Designing a minibinder for a Gloeothece TPR protein

The target was a tetratricopeptide repeat (TPR) protein from Gloeothece, or possibly one domain of it. Its largely helical binding site combined a hydrophobic N-terminal helix, a polar stretch across the repeats and a nonpolar patch near the C terminus.

Target sequence: MKFWQKKFNLFLPALLALSITAIPQMGNAQDSAPSLEELIQLGNQAAKSKNYAQAERLFYNAVKLYPNYPAAYYNLAKALYDQGKLEEAETNYRRAILLNPEYAEAYNNLGSVLSDQGKLEEAIINFERAIHFNPQYSLAYNNLGTALHEQGHLEEAQMQYQTAIELDDTNALAYYNLGLVLRDQGKTQEAKANFDKALSINPNLPDPAQFSNKKKQ

The starting binder, 63 residues with three helices: MSSGQFSRVLIKEMLEEMAKLAKENPDGDDEEIVEKVEEMMEFLIDNFGRPELLIKEFLELLK

A model of the two together, with the target as the first chain:
């Protein structure tokens, strides 16, 4: 316990290099105010570099300059979520939904925030709303599957993962998740086939054999 | 890609395996186990983000 607490308390300072990058140059001249698209592009570049604090600042400026645009709140919430600021992320996703009630991506990401807060029933409602407004949203079916899986609703989770794969058969994580739910159902050979498919798409995913041995006690 | 694509089931299983390994090596004397747990945490952070949340959840499993 104490060794591991100390080790991982030191781990966070090593990650600070991503957040120490130069502060974005905000327009300080009236003729050079950045557009919404420019702020979102710069914020997305910062997020891609895992500089989530910089992404947050850029998207906060987008909210300040463009307070009636759902995308500004959506992107701010995403940067907050990537930092683990769950309550602030939730507030901004709900604001994006208030401004655009058919914003499927915002419902989906709000569902993910709610799942991380342990609010699985509310998360499911939001994933289902994302699917309602975009029935082709493969990611939302995958995320609905994970929430159902955590509730122990294995057959329902399997169906959602299968739909996610039908909509996008290149997503290694959907195959991996299907493998996990099939394993939990005792369908070992089907699970292996799906794990093998996932690893063929993304070899960096963990080998399920590393976790398959839950010794019965 | 966003954390929304990453399975919470996979994260939970990885954190539980990390906790199992850490409980088998509470003082960190087995360097191979220490390295494996560190690699697993780095994988989660690289693919999922939210390092403070992941570390908090791991440490809670050790209690």
């Amino acid at each position: 316990m104490k060794f591991w607490q100390k080790k991982f308390n030191l781990f966070l300072p090593a990650l600070l290099a991503l957040s120490i990058t130069a502060i974005p140059q905000m327009g300080n001249a009236q003729d050079s105010a950045p557009s919404l698209e420019e702020l979102i592009q710069l914020g997305n570049q910062a997020a891609k570099s895992k500089n989530y604090a910089q992404a947050e600042r850029l998207f906060y400026n987008a909210v300040k300059l463009y307070p009636n645009y759902p995308a500004a709140y959506y992107n701010l919430a995403k940067a907050l979520y990537d930092q683990g600021k769950l309550e602030e992320a939730e507030t901004n996703y709900r604001r994006a939904i208030l401004l655009n009630p058919e914003y499927a991506e915002a419902y989906n990401n709000l569902g993910s925030v709610l799942s991380d807060q342990g609010k699985l029933e509310e998360a499911i409602i939001n994933f289902e709303r994302a699917i309602h407004f975009n029935p082709q949203y493969s990611l939302a079916y995958n995320n609905l599957g994970t929430a159902l899986h955590e509730q122990g609703h294995l057959e329902e989770a399997q169906m959602q993962y299968q739909t996610a794969i039908e909509l996008d058969d290149t997503n290694a994580l959907a195959y991996y998740n299907l493998g996990l739910v099939l394993r939990d159902q005792g369908k070992t050979q089907e699970a292996k086939a799906n794990f093998d498919k996932a690893l063929s798409i993304n070899p960096n995913l963990p080998d399920p054999a590393q976790f398959s041995n839950k010794k019965k006690q | 890609m966003s954390s929304g694509q990453f399975s919470r089931v996979l994260i939970k299983e990885m954190l539980e395996e990390m906790a199992k390994l850490a409980k088998e090596n509470p003082d960190g004397d087995d360097e191979e186990i220490v390295e494996k747990v560190e690699e697993m945490m780095e994988f989660l952070i690289d693919n999922f983000g939210r390092p403070e949340l992941l570390i908090k959840e791991f440490l809670e499993l050790l209690k």

All structures and outcomes were computed rather than measured, with shifts in binding reflecting how a structure prediction model judged each interface. Every design altered only the binder and was built on, and compared with, the running best, initially the starting sequence.

1. Arginine in place of Leu10, phenylalanine in place of Asn25 and arginine in place of Glu42 were predicted to be damaging. Leu10 had rested against the target's Tyr176 and Pro206, the Asn25 backbone had hydrogen-bonded to target Trp4, and Glu42 had lain against target Phe11. The variant could not be placed reliably. Putting a charge into leucine's nonpolar niche may have hurt, but that change was not tested alone.

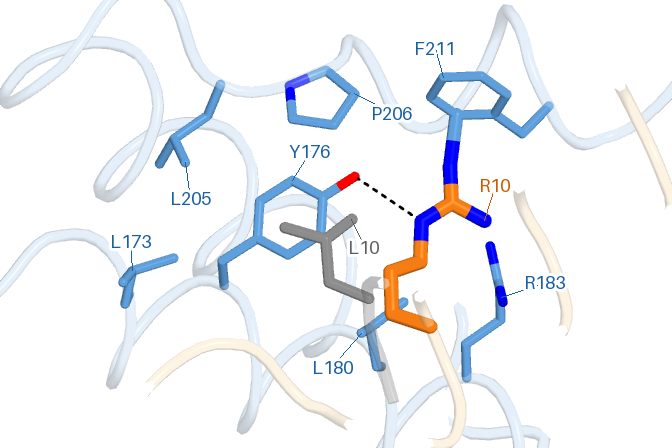
Arginine (orange) in place of Leu10 (gray), with target residues including Tyr176, Pro206 and Phe211 in blue. These views use one predicted model apiece and draw its polar contacts as dashes; only those that persist from model to model count as bonds in the text.

2. With asparagine in place of Phe6, the modelled interface improved, giving a new running best. The phenylalanine, in the binder's N-terminal loop, had leaned on target Leu173. Asparagine instead settled against the target's Phe127, Asn143 and Thr146, hydrogen-bonding with the last two and with Ser115. The backbone of binder Gly4 gained bonds to target Asn108 and Ser112, while binder Ser7 lost its bond to target Asn177. A small amide, able to donate and accept hydrogen bonds, apparently suited this polar surface.

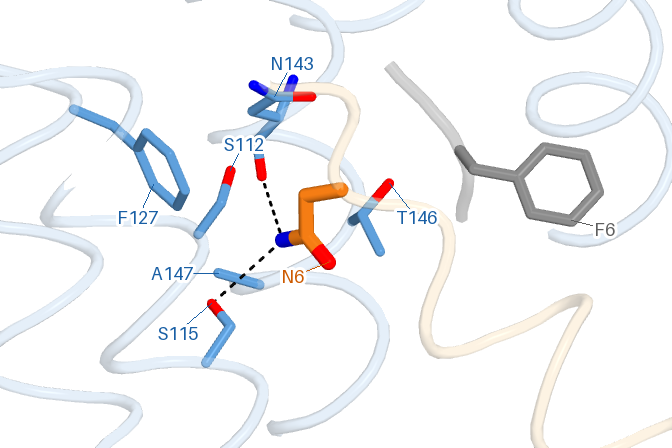
Asparagine in place of Phe6 near target Ser115, Phe127, Asn143 and Thr146, with the old binder laid onto the new pose.

3. Glycine in place of Ser7, leucine in place of Glu13 and arginine in place of Lys20 increased predicted affinity and were carried forward. In helix 1, Glu13 had formed a salt bridge with target Arg183 and touched target Phe211. Leucine gave up the bridge, kept the ring contact and added target Leu180, plausibly a better match for that greasy patch. Positions 7 and 20 made little contact before or after. Elsewhere, binder Gln5 gained a hydrogen bond to target Asn171, and binder Leu53 met target Asp116.

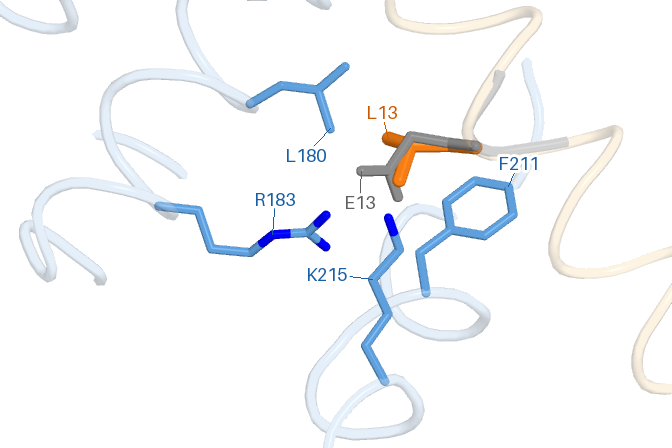
Leucine in place of Glu13, with target Leu180, Arg183 and Phe211.

4. The design with histidine in place of Gln5, threonine in place of Arg20 and tyrosine in place of Met41 was predicted to bind far worse and was dropped. Binder Gln5 had contacted the target's Leu139, Leu173 and Asn171, while Met41 in helix 2 had pressed on target Phe8. Arg20 had been peripheral. No dependable pose emerged, so a lost hydrogen bond or crowding by the rigid tyrosine remained only possible explanations.

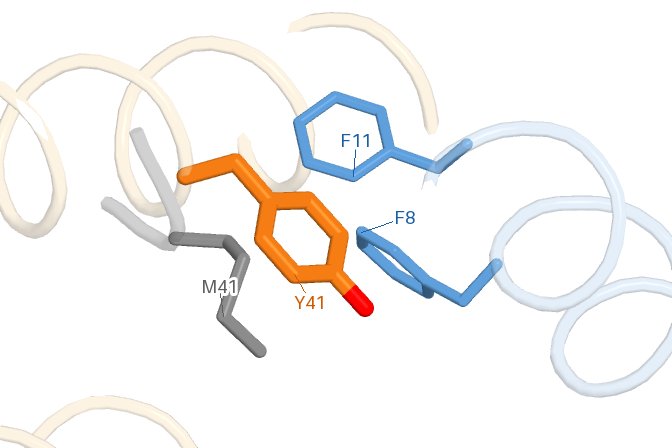
Tyrosine in place of Met41, overlaid on the earlier pose beside target Phe8 and Phe11.

5. Phenylalanine in place of Ile33, methionine in place of Glu52 and tyrosine in place of Phe58 were predicted to be advantageous together and were all kept. In helix 3, Glu52 had touched target Leu12, and methionine reached target Leu16 as well, a sensible pairing of nonpolar side chains. Tyr58 retained the contact with target Phe8 but lost that with target Trp4, which position 33 only grazed before and after. Binder Gln5 also gained a hydrogen bond to target Asn142.

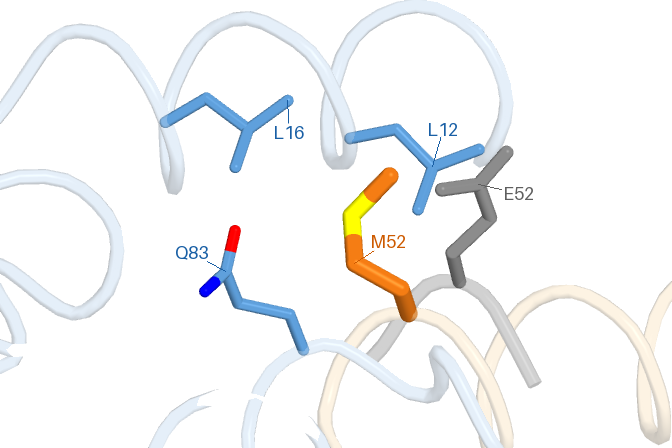
Methionine in place of Glu52, with target Leu12, Leu16 and Gln83.

6. With isoleucine in place of Phe33, the modelled interface deteriorated sharply, so phenylalanine stayed. This reversal isolated one change from the previous design and showed that the prediction depended on Phe33 in this background. The contacts did not explain why: the helix 2 ring had merely brushed target Trp4, and the variant had no trustworthy placement.

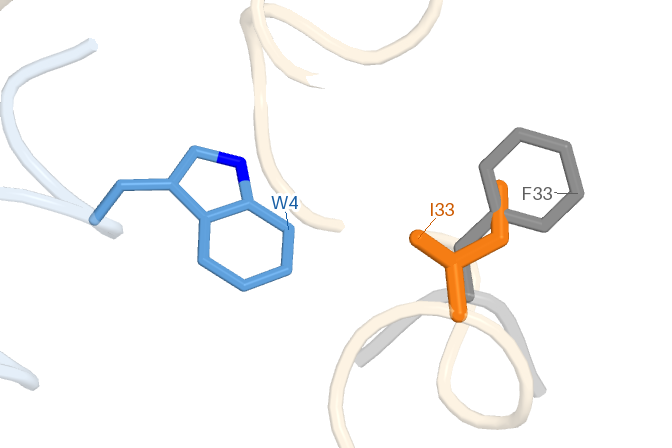
Isoleucine in place of Phe33, overlaid on the earlier pose near target Trp4.

7. Phenylalanine in place of Arg8, proline in place of Glu24 and tryptophan in place of Phe48 greatly decreased predicted affinity and were discarded. Arg8 had formed a salt bridge with target Asp116 and lain against target Glu150, Phe48 had touched target Leu173, and Glu24 had lacked a steady partner. The new pose was uncertain. Removing a positive charge from an acidic patch could have been costly, as could proline's effect on helix 1.

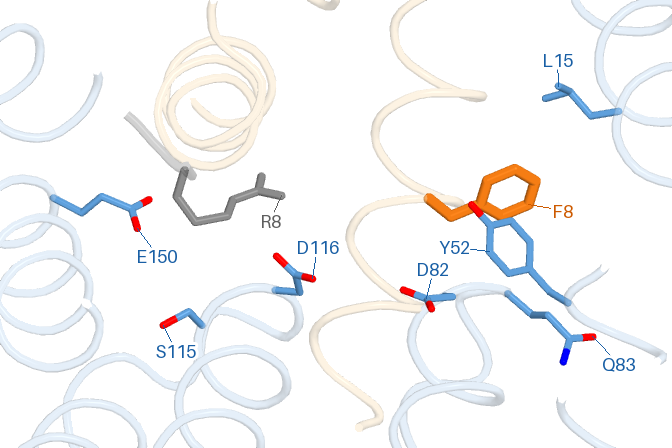
Phenylalanine in place of Arg8, overlaid on the earlier pose near target Ser115, Asp116 and Glu150.

8. The design with leucine in place of Val9, leucine in place of Met14 and methionine in place of Glu38 badly underperformed the running best in silico. Val9 had fitted against target Thr146 and His149, Met14 had covered target Pro206 and Phe211, and Glu38 had made a salt bridge with target Lys7. The model found no convincing arrangement. The leucines preserved hydrophobic character, so altered shape or the missing charge pair may have been responsible.

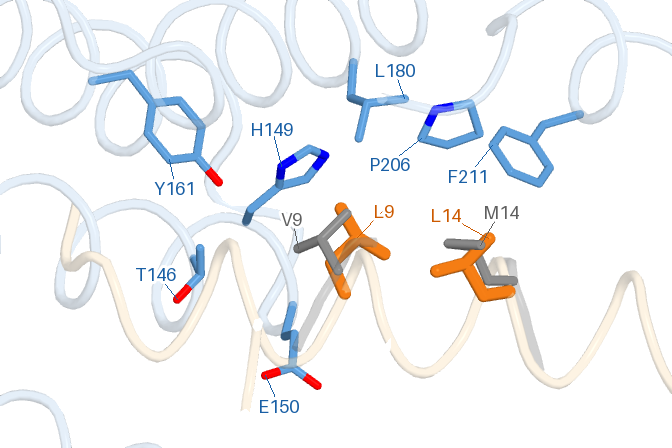
Leucines in place of Val9 and Met14, overlaid on the earlier pose with target Thr146, His149, Pro206 and Phe211.

9. Leucine in place of the binder's Met1, histidine in place of Glu17 and glycine in place of Ala22 were predicted to be severely damaging and were not kept. That methionine had hardly met the target, but Glu17 had rested on target Phe211, and Ala22 had held target Trp4 through packing and a backbone hydrogen bond. The variant's contacts could not be read with confidence. Glycine might have removed a small packing surface while loosening helix 1.

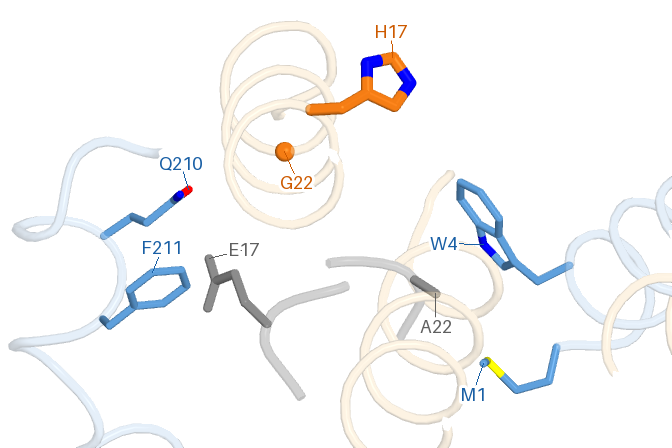
Glycine in place of Ala22 and histidine in place of Glu17, overlaid on the earlier pose with target Trp4 and Phe211.

10. With leucine in place of Arg20, threonine in place of Arg50 and isoleucine in place of Leu62, the binder was predicted to bind worse, and the running best stood. From the loop before helix 3, Arg50 had hydrogen-bonded to target Tyr81 and formed a salt bridge with target Asp116. The short, neutral threonine did neither. Binder Gln5 also shifted, trading bonds to target Asn142 and Asn171 for one to target Ser115. New contacts from Leu20 to target Lys216 and from Ile62 to target Gln5 apparently failed to compensate.

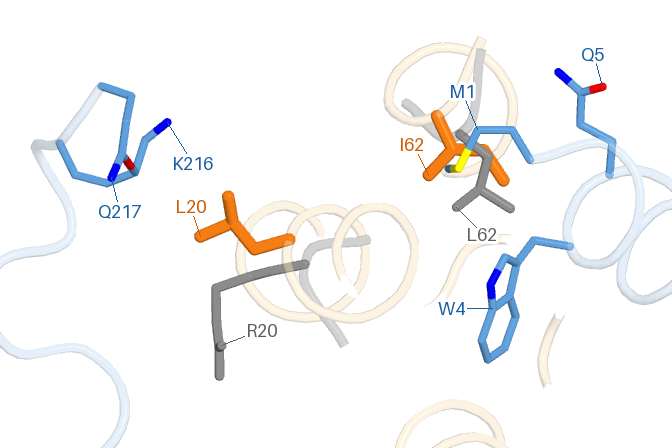
Isoleucine in place of Leu62 and leucine in place of Arg20, with target Met1, Trp4, Gln5 and Lys216.

11. Leucine in place of Asn6, tryptophan in place of Ala22 and tyrosine in place of Glu24 made predicted affinity decrease steeply and were set aside. Asn6 had hydrogen-bonded to target Thr146, and Ala22 had sat against target Trp4, whereas Glu24 had no lasting contact. Leucine's side chain cannot form such a bond, and tryptophan may have been too large for alanine's space, though no reliable pose was available to check either idea.

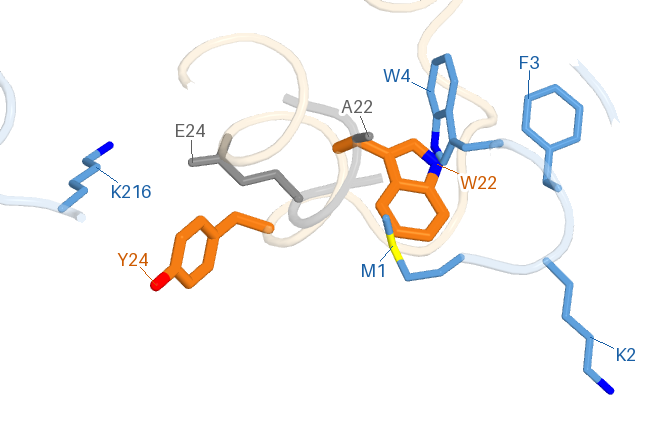
Tryptophan in place of Ala22 and tyrosine in place of Glu24, overlaid on the earlier pose with target Met1, Phe3 and Trp4.

12. With histidine in place of Arg8, glutamine in place of Leu13 and leucine in place of Ile45, the modelled interface deteriorated greatly, leaving the running best unchanged. The binder's position became uncertain. Histidine, shorter and mostly neutral, probably could not reproduce arginine's bridge to target Asp116, and glutamine brought a polar group to the position facing target Leu180 and Phe211. Ile45 had only skimmed target Phe11 and Leu15.

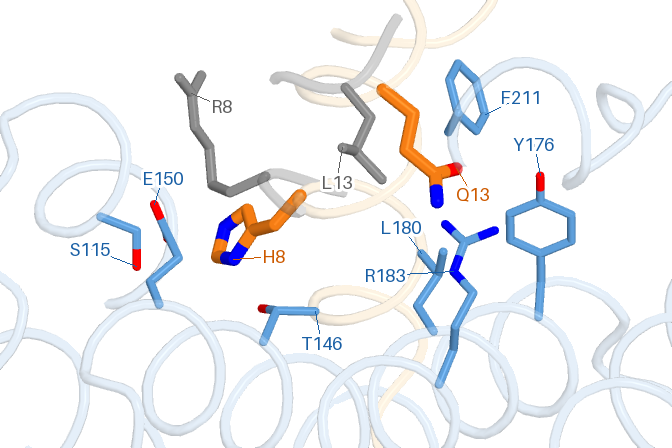
Histidine in place of Arg8 and glutamine in place of Leu13, overlaid on the earlier pose with target Glu150, Leu180 and Phe211.

13. The design with glycine in place of Pro51, phenylalanine in place of Leu53 and phenylalanine in place of Tyr58 outperformed the running best in silico and replaced it. Contacts at these helix 3 positions explained little: residue 51 stayed marginal, 53 still met target Leu86 and Asp116, and 58 still met target Phe8. However, binder Arg8 gained a salt bridge to target Glu150 and packing against target Ser115 and Asp116, while binder Val34 lost touch with target Lys7. The changes may have helped indirectly by adjusting how the binder sat.

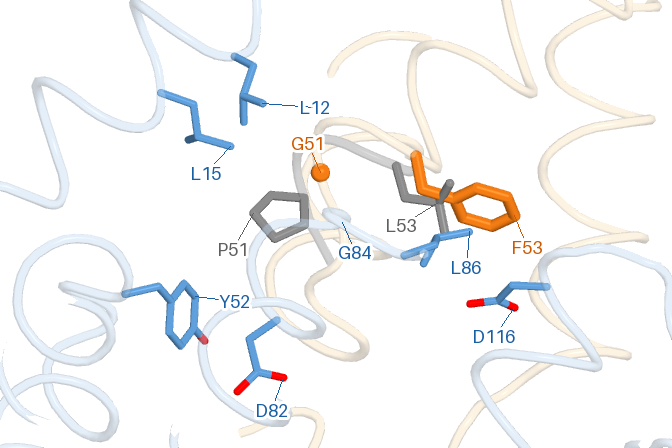
Phenylalanine in place of Leu53 and glycine in place of Pro51, with target Leu12, Asp82, Leu86 and Asp116.

14. Serine in place of Val9, methionine in place of Arg50 and arginine in place of Phe53 were predicted to be highly damaging and were rejected. Val9 had nestled against target Thr146, His149 and Leu180, Arg50 had bonded to target Tyr81 and Asp116, and Phe53 had covered target Leu86 and Asp116. No credible complex was predicted. The loss of nonpolar packing and of Arg50's charge offered a likely reason, despite the new arginine nearby.

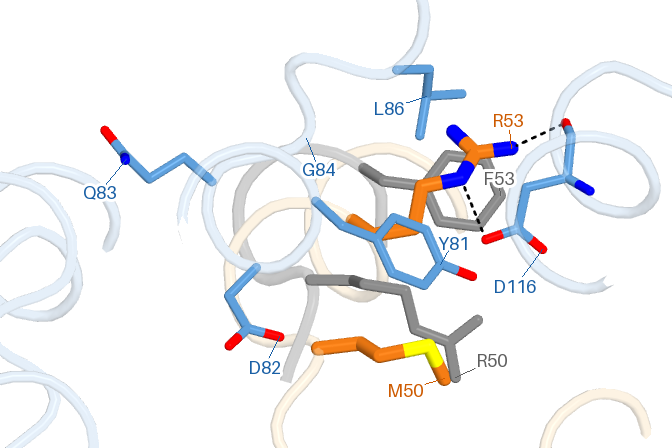
Methionine in place of Arg50 and arginine in place of Phe53, overlaid on the earlier pose with target Tyr81, Leu86 and Asp116.

15. With threonine in place of Asn6, aspartate in place of Pro26 and glutamate in place of Leu59, the design was predicted to bind far worse and was dropped. Thr6 kept the hydrogen bonds to target Asn143 and Thr146 but lost that to target Ser112. Asp26 bonded to the backbone of target Met1, a residue proline had leaned on, and Glu59 still touched target Gln5. The binder's Met41, Ile45 and Ile55 all lost contact with target Phe11, suggesting a looser hold on the target's N-terminal helix.

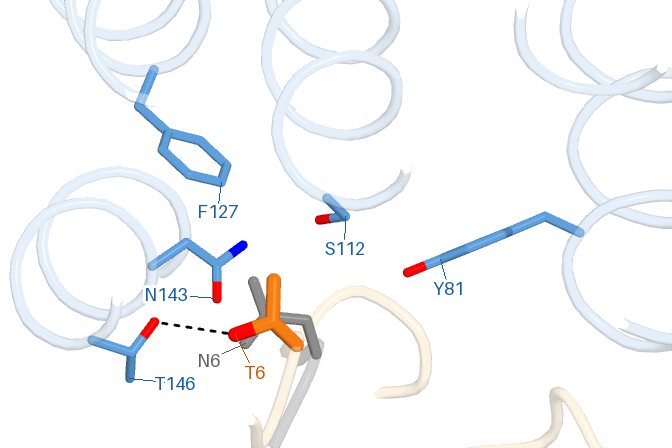
Threonine in place of Asn6, with target Ser112, Asn143 and Thr146.

Design 13 was the overall best, with a confidently modelled interface, and was predicted to bind far better than the start. It differed from that sequence by carrying Asn6, Gly7, Leu13, Arg20, Phe33, Gly51, Met52 and Phe53.

Final sequence: MSSGQNGRVLIKLMLEEMARLAKENPDGDDEEFVEKVEEMMEFLIDNFGRGMFLIKEFLELLK

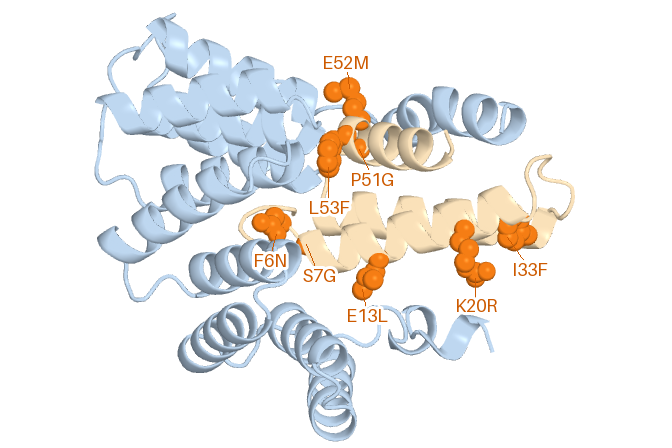
The final complex, with the target pale blue, the binder pale orange and side chains that differ from the start as orange spheres.

Along the polar repeats, the predictions favored a small hydrogen-bonding amide at binder position 6, facing target Ser112, Asn143 and Thr146, and arginines at 8 and 50 near target Asp116. They favored nonpolar side chains at binder positions 9, 10, 13 and 14, along the surface running from target His149 to Phe211, and at 53 against target Leu86. The target's N-terminal helix was held by the binder's small Ala22 and hydrophobic residues including Val37, Met41, Met52, Ile55 and Phe58, with Glu38 paired to target Lys7. Binder Phe33 was favored despite scant contact. Designs that removed either interface arginine, made the nonpolar face of helix 1 polar or resized Ala22 fared worse in silico, although only positions 6 and 33 were tested by single changes.